Nanobody design against a DUF4258 domain-containing protein

The target was a DUF4258 domain-containing protein from Propionibacteriales.

Target sequence: MGPAIYLGLVIADPSVVAKLHEKHTITLEQVREAIQWPAKARTAEETHPEHGWRVVAIGTAACGDTVLATLLPVPTWAGTAADTWVVLTARWVR

Starting nanobody, numbered sequentially along the chain: EVQLVESGGGVVQPGGSLRLSCVASRISISNSPMAWYRQTPGNQRDWLATIISGGLTKYADSVKGRFTVSRDNAKNTVYLQMNSLRPEDTALYYCRDELRDYWGQGTLVTVSS

A model of the two together, with the target as the first chain:
């Protein structure tokens, strides 16, 4: 487990948002509550033989439950955005 | 329809090289993390390489130093340069748009003497 850090902008494709809701009963807003600035997230790099290189983030949503998300960085190209991260998957941790 | 189409597979001798291409249609992949995977019969897909939109690359240990992933955003294409090929590299090779979770249909690489 790494130290808690701030993630600037957390985004997801509409199809991923739908899958999160359908498969994991979690919304992008709940993910943002847990890991997007001004929240702090603990992060780590992981490499899986099947899934590849990811950044994993863990944080607490407004409901008090823990969210685990897998992310990839997306460099900003507008020159005005903070660090941007795309969600690949997310779930509640019990 | 959105498609990722891999090409460049074929038969090559050990020690040879191939360059795979993955061309996207109906979407721009310029901002997407893109990755290459391979699969042999009866096994799970194995991750090989990822390229982030800003050019950062990551590789599985099994291919590091032999394979190079690159992208040409103007052509909406991702490449996998495969050098020093070995018989164990024989597999169906897939590209994936990690942002959208789209997979191509695969291109077959056979390394055989």
């Amino acid at each position: 487990m790494g130290p808690a850090i701030y993630l600037g902008l957390v985004i997801a494709d509409p199809s991923v948002v739908a899958k999160l809701h359908e498969k994991h009963t979690i919304t992008l807003e709940q993910v943002r509550e847990a890991i997007q600035w001004p929240a702090k997230a603990r992060t780590a790099e992981e490499t899986h033989p099947e899934h590849g290189w990811r950044v994993v983030a863990i944080g607490t949503a407004a409901c008090g439950d823990t969210v685990l998300a897998t992310l990839l960085p997306v460099p900003t190209w507008a020159g005005t955005a903070a660090d941007t991260w795309v969600v690949l998957t997310a779930r509640w941790v019990r | 329809e959105v498609q990722l189409v891999e090409s460049g597979g074929g038969v090559v001798q050990p020690g040879g090289s191939l360059r795979l291409s993955c061309v996207a249609s109906r979407i721009s992949i310029s901002n997407s993390p893109m990755a290459w995977y391979r699969q042999t019969p009866g096994n799970q897909r194995d991750w090989l390489a990822t390229i982030i939109s800003g050019g950062l690359t990551k590789y599985a240990d099994s291919v590091k130093g032999r394979f190079t992933v690159s992208r040409d955003n103007a052509k909406n294409t991702v490449y996998l340069q495969m050098n020093s090929l070995r018989p164990e590299d024989t597999a169906l090779y897939y590209c994936r748009d990690e942002l959208r979770d789209y997979w191509g249909q695969g291109t077959l690489v056979t390394v055989s003497s």

Every structure and binding outcome here was computed, and none was measured.

Step 1. We began with G54→F + L99→V + R100→L. In the binder's CDR2, G54 grazed target P75, while in CDR3, L99 packed against target V86 and R100 brushed D13 and S15. With the starting design as the baseline, the changes raised predicted affinity, and this variant became the template. V99 reached both V86 and L88, and L100 rested against D13. F54 found no stable partner, and binder D101 lost its salt bridge to target K19. Broader hydrophobic contact may have helped, but three simultaneous changes left the credit unassigned.

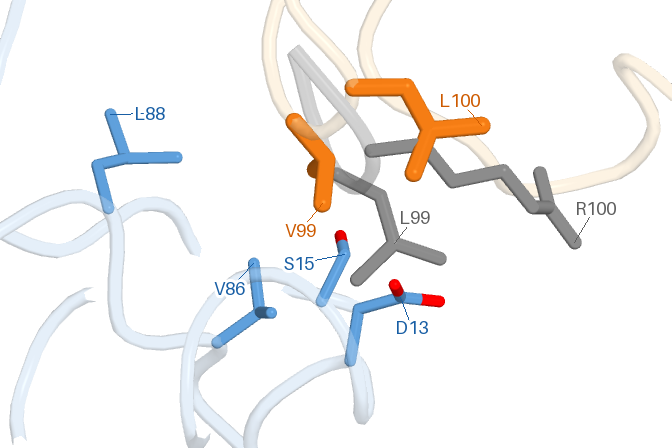
L99→V and R100→L near target D13, S15, V86 and L88, with old side chains in gray, new ones in orange and target residues in blue. Throughout, dashed lines are the polar contacts of just the one model drawn; the description keeps to bonds found in a majority of the models.

Step 2. L100→R put the original arginine back where leucine lay against target D13. Predicted binding by this variant resembled that of the template, which we kept. R100 made no lasting contact and V99 lost target L88, while binder K58 gained a salt bridge to target E45. Leucine at 100 was therefore probably not the source of the earlier gain.

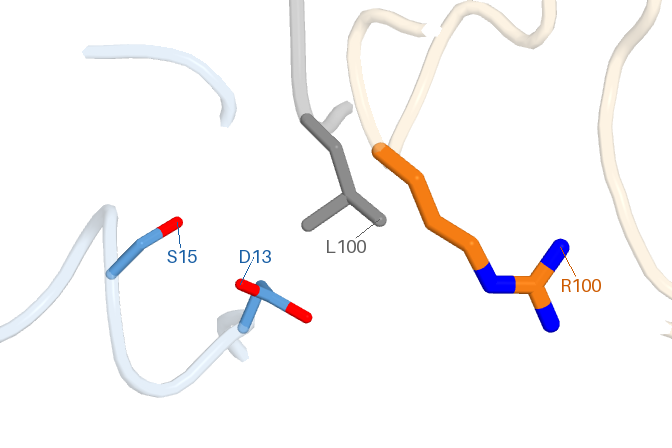
L100→R near target D13 and S15.

Step 3. P33→G removed a CDR1 proline that packed against target L72. The variant was predicted to be affinity-lowering and was set aside. Its position on the target was too uncertain to read contacts from. Proline offers a small nonpolar surface and restrains the backbone, so glycine plausibly cost both packing and loop shape.

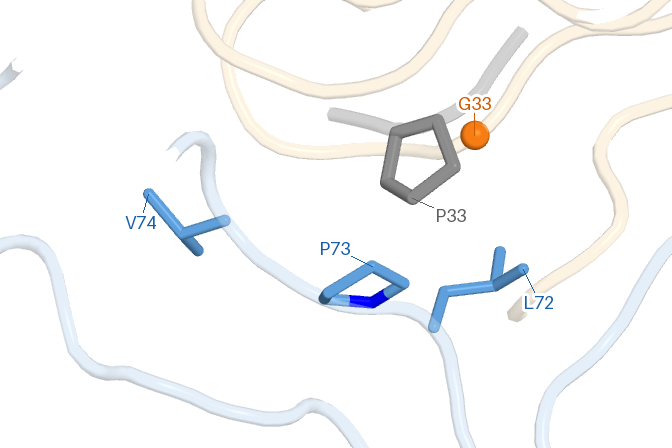
P33→G near target L72, P73 and V74.

Step 4. R96→Y replaced an arginine at the base of CDR3 that sat close to another positive charge, target R54. All told, the variant was predicted to bind far more weakly, and we dropped it. No reliable binding pose emerged. Removing a repulsion should have helped, so the contacts did not explain this. Perhaps R96 supported its own loop, which carried several acidic residues, or perhaps the ring did not fit.

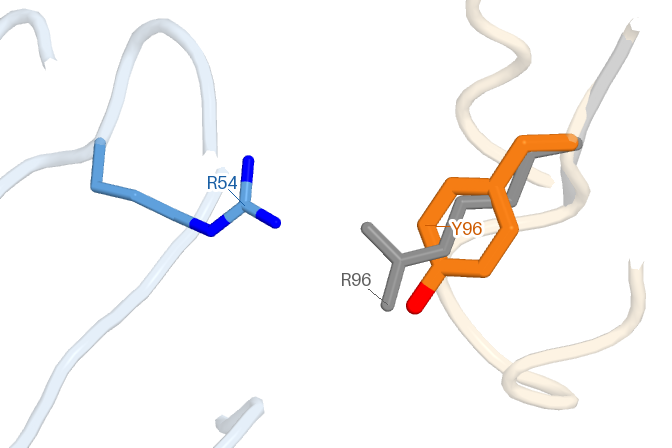
R96→Y beside target R54, with the variant laid onto the earlier design's pose.

Step 5. S53→V + L56→P altered CDR2, where serine packed against target P75 and leucine just reached P73. Relative to the template, the pair lowered predicted affinity and was not carried forward. The model could not place the variant with confidence. Branched valine might have crowded P75, or proline might have bent the loop, and we could not tell these apart.

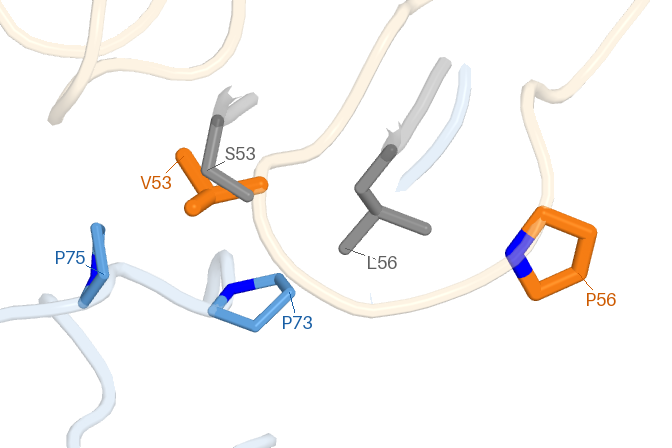
S53→V and L56→P near target P73 and P75.

Step 6. V99→Y changed the CDR3 residue that lay on target V86 and L88. Predicted binding by this variant trailed far behind that of the template, which stayed in place. There was no dependable pose to inspect. A large, rigid ring was probably more than the space over this target strand could accommodate.

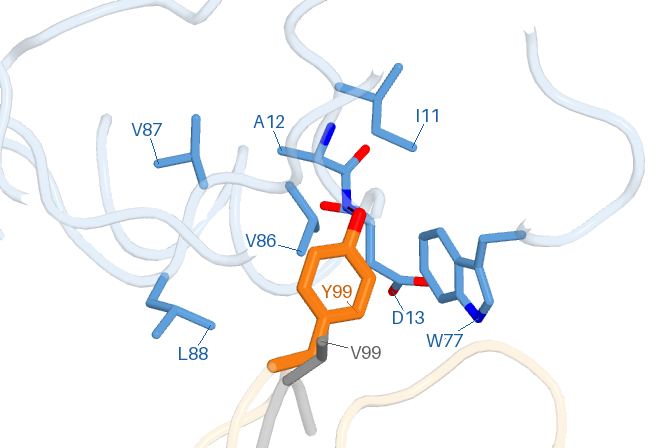
V99→Y among target I11, D13, W77, V86 and L88.

Step 7. V99→Q replaced the same valine, again starting from its contacts with target V86 and L88. The variant was predicted to be affinity-enhancing and became the new template. Q99 packed against V86 alone, so added contact did not account for the gain. One reading was that a slender, flexible side chain could lie on V86 while leaving its polar tip in water, a fit that neither valine nor bulky tyrosine could offer.

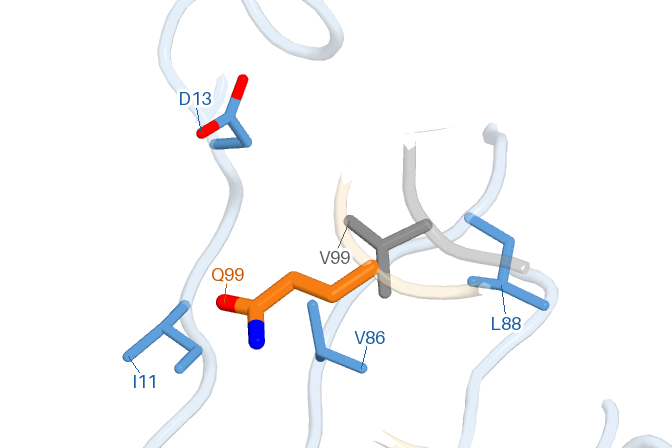
V99→Q near target I11, D13, V86 and L88.

Step 8. Next came I52→V + K58→Y + E98→Y. In CDR2, I52 packed against target P73, and K58 lay on W53 while forming a salt bridge with E45. In CDR3, E98 paired with target R54 and touched L72. Overall, the variant was predicted to bind more weakly, and we kept the template. The nanobody settled into a different pose, with V52 grazing target D13 and V86. Y58 packed against L72 and P73 and hydrogen-bonded to the P73 backbone, while Y98 touched L88 and made a backbone hydrogen bond to K19. These contacts apparently did not repay the loss of the old arrangement and its salt bridges, though no single change could be blamed.

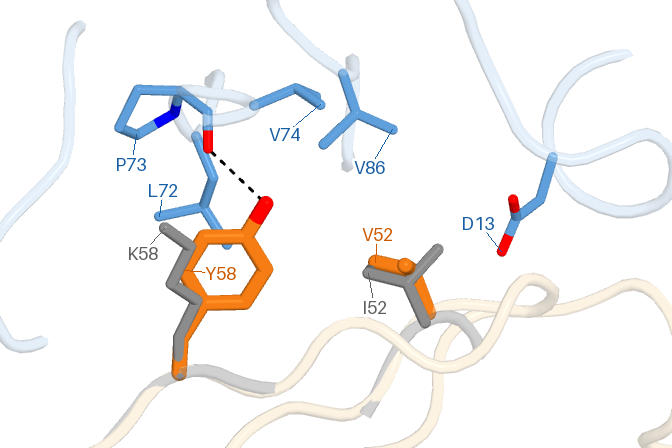
K58→Y and I52→V near target D13, L72, P73, V74 and V86, with the old binder laid onto the new pose.

Step 9. S30→E + I52→P + L100→I involved all three CDRs. S30 skimmed target P75, I52 packed against P73, and L100 rested on D13. Against the template, the changes sharply lowered predicted affinity and were discarded. The pose was left unresolved. Proline at 52 could have distorted CDR2 and disturbed its packing, but the new charge at 30 or the different branching at 100 could also have contributed.

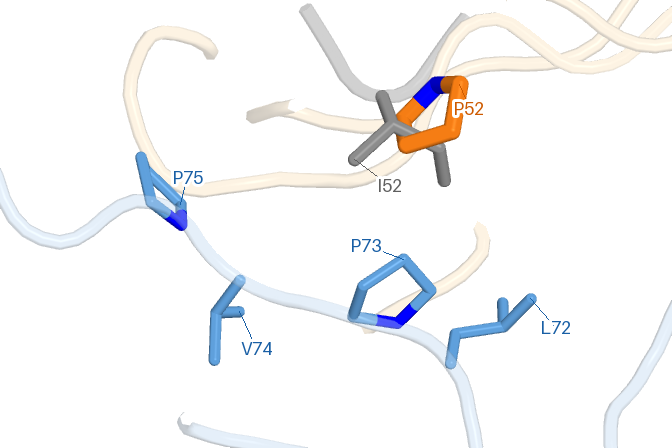
I52→P beside target L72, P73, V74 and P75.

Step 10. D101→E lengthened a CDR3 acid that, in the current template, again formed a salt bridge with target K19. Predicted binding by this variant trailed that of the template, so aspartate stayed. E101 made the same salt bridge, and the contacts offered no explanation. The extra methylene may have suited the loop less well in this setting, with leucine next door at 100.

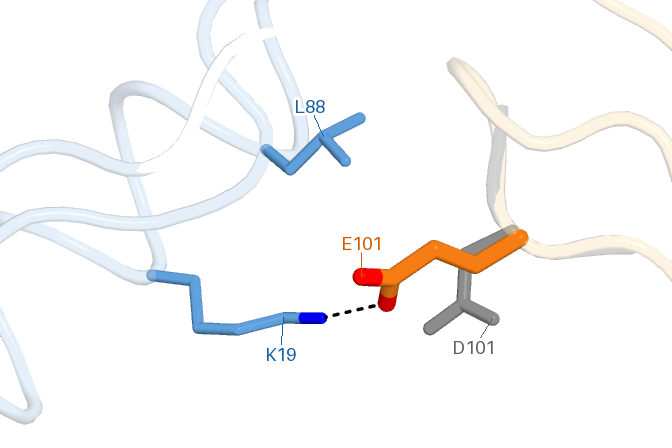
D101→E near target K19 and L88.

Step 11. F54→G restored the original CDR2 glycine in place of a phenylalanine that had no persistent contact with the target. The variant was predicted to be affinity-lowering, and F54 was retained. Glycine made no stable contact either. This single change showed that phenylalanine contributed to the prediction, perhaps indirectly, by limiting the flexibility of CDR2 or packing within the nanobody.

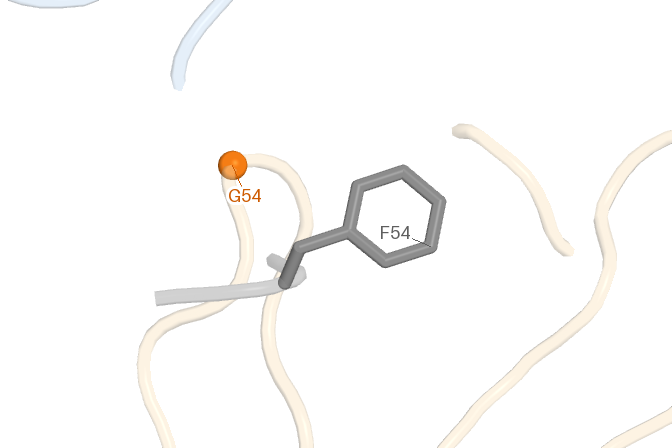
F54→G, with the old binder laid onto the new pose and no target residue close enough to be drawn.

Step 12. L56→R put a long, charged side chain where the CDR2 leucine made only glancing contact with target P73. All told, the variant was predicted to bind much more weakly and was rejected. The model found no convincing placement. So light a contact hardly explained so large a loss. Leucine may have helped organize CDR2, or arginine may have been poorly accommodated beside the nonpolar target loop.

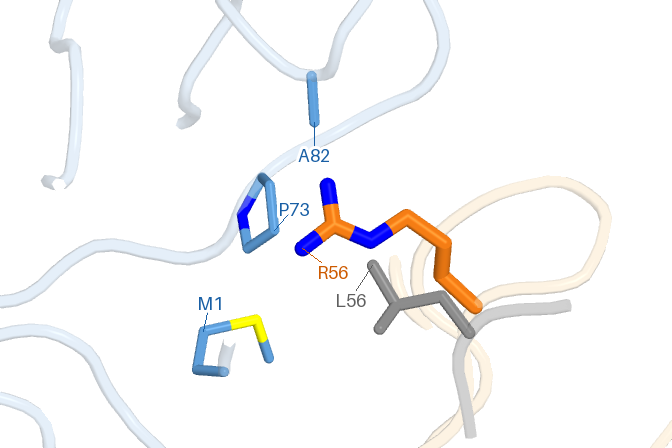
L56→R near target M1, P73 and A82.

Step 13. We then came to P33→F + L56→S + L100→A. In this template, P33 packed against target L72 and V74, L56 brushed P73, and L100 lay on D13. With the template as the baseline, the changes greatly lowered predicted affinity, and none was kept. No trustworthy pose was available. Phenylalanine might have crowded the space that proline filled, while the two smaller residues gave up nonpolar surface, but these effects were not separable.

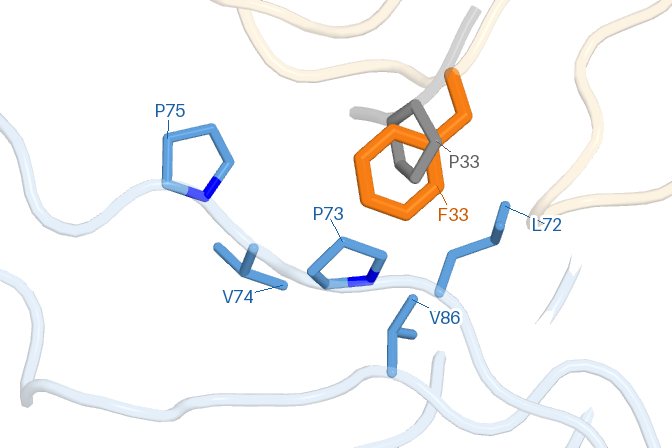
P33→F among target L72, P73, V74, P75 and V86.

Step 14. P33→Y + L56→P + L100→F changed the same positions, with the same starting contacts: P33 on target L72 and V74, L56 lightly on P73, and L100 on D13. Predicted binding fell far short of that of the template, which again stood. The binding geometry remained uncertain. Alongside the glycine and phenylalanine variants, this was consistent with position 33 needing a compact, rigid residue, although only glycine had been tested alone.

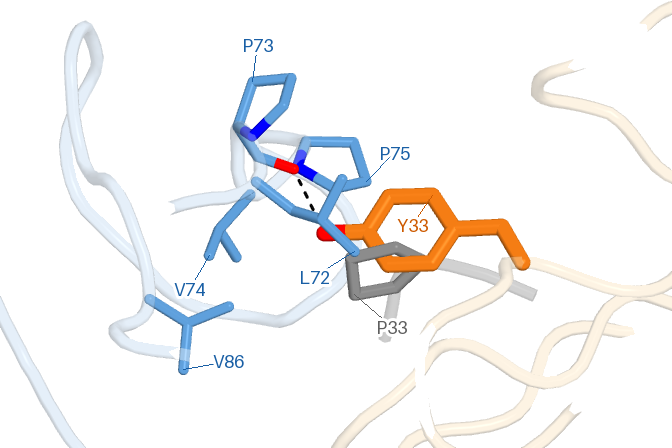
P33→Y among target L72, P73, V74, P75 and V86.

Step 15. L100→R + D101→E changed two CDR3 neighbors, the leucine against target D13 and the aspartate paired with K19. The variant was predicted to be affinity-enhancing and became the template. R100 only brushed D13 and S15, E101 kept the K19 salt bridge, and framework Y37 lost its hydrogen bond to the backbone of target H51. These contacts did not explain the gain. Arginine alone had been neutral, in the earlier V99 setting, and glutamate alone had been unfavorable. The two may have depended on each other, or on Q99, to position the loop between target D13 and K19.

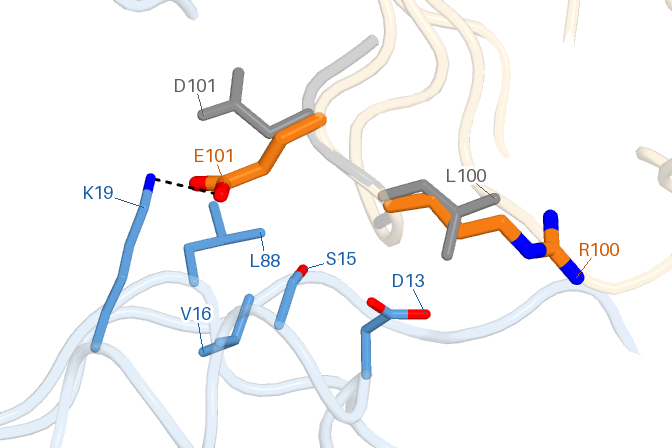
D101→E and L100→R near target D13, S15, V16, K19 and L88.

Step 16. L56→K + E101→D replaced the leucine that grazed target P73 and shortened the acid paired with K19. On balance, the variant was predicted to bind more weakly and was not adopted. Neither K56 nor D101 held a stable contact, although binder Y37 regained its hydrogen bond to the target H51 backbone and I52 picked up V74. Losing the K19 salt bridge was a plausible cause, but so was losing L56, whose replacement by arginine had been costly on its own.

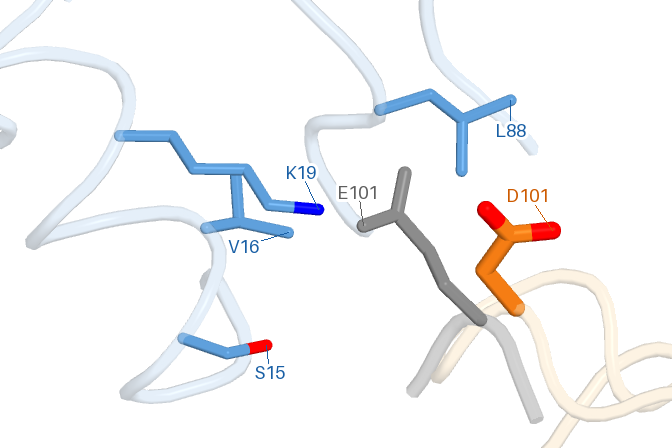
E101→D near target S15, V16, K19 and L88.

The best design overall was the template from step 15. It carried G54→F + L99→Q + D101→E relative to the start, with position 100 back at arginine. It was predicted to bind far more strongly than the starting nanobody, through a confidently modelled interface.

Final sequence: EVQLVESGGGVVQPGGSLRLSCVASRISISNSPMAWYRQTPGNQRDWLATIISFGLTKYADSVKGRFTVSRDNAKNTVYLQMNSLRPEDTALYYCRDEQREYWGQGTLVTVSS

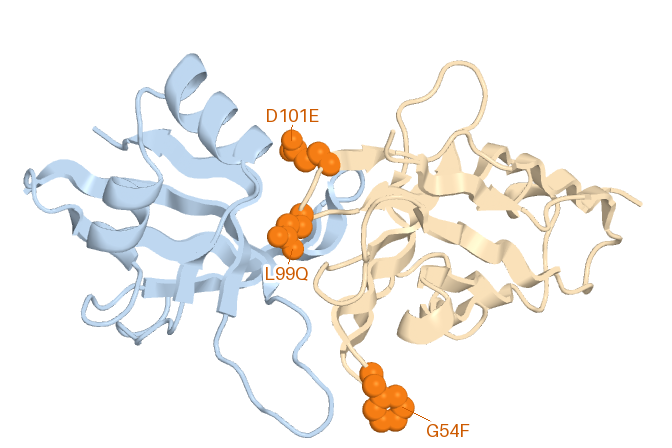
The whole final complex, with the target in pale blue, the binder in pale orange and the side chains that differ from the start as orange spheres.

What did this target want from a binder? The predictions favored close nonpolar packing along target L72 to P75, supplied by binder P33, I52 and S53, with E98 also resting on L72. On the framework side, binder W47 lay against target T47, H51, G52 and W53 and made a backbone hydrogen bond with P49, while Q44 touched E50 and CDR2's K58 packed against W53. W47 and Q44 were never varied, so their importance rested on the modelled structure alone.

In CDR3, the predictions favored slender, polar glutamine at 99 over target V86, and an acid at 101 to meet K19. Glutamate was favored there only with arginine at 100, and aspartate did better beside leucine. The predictions also favored keeping F54, L56 and R96, although none made a substantial favorable contact with the target.

They weighed against glycine at 33 or 54, tyrosine at 96 or 99, and arginine at 56. Aromatic residues at 33, prolines at 52 or 56, and tyrosines in place of K58 and E98 appeared only in unfavorable combinations, so the case against each was less certain.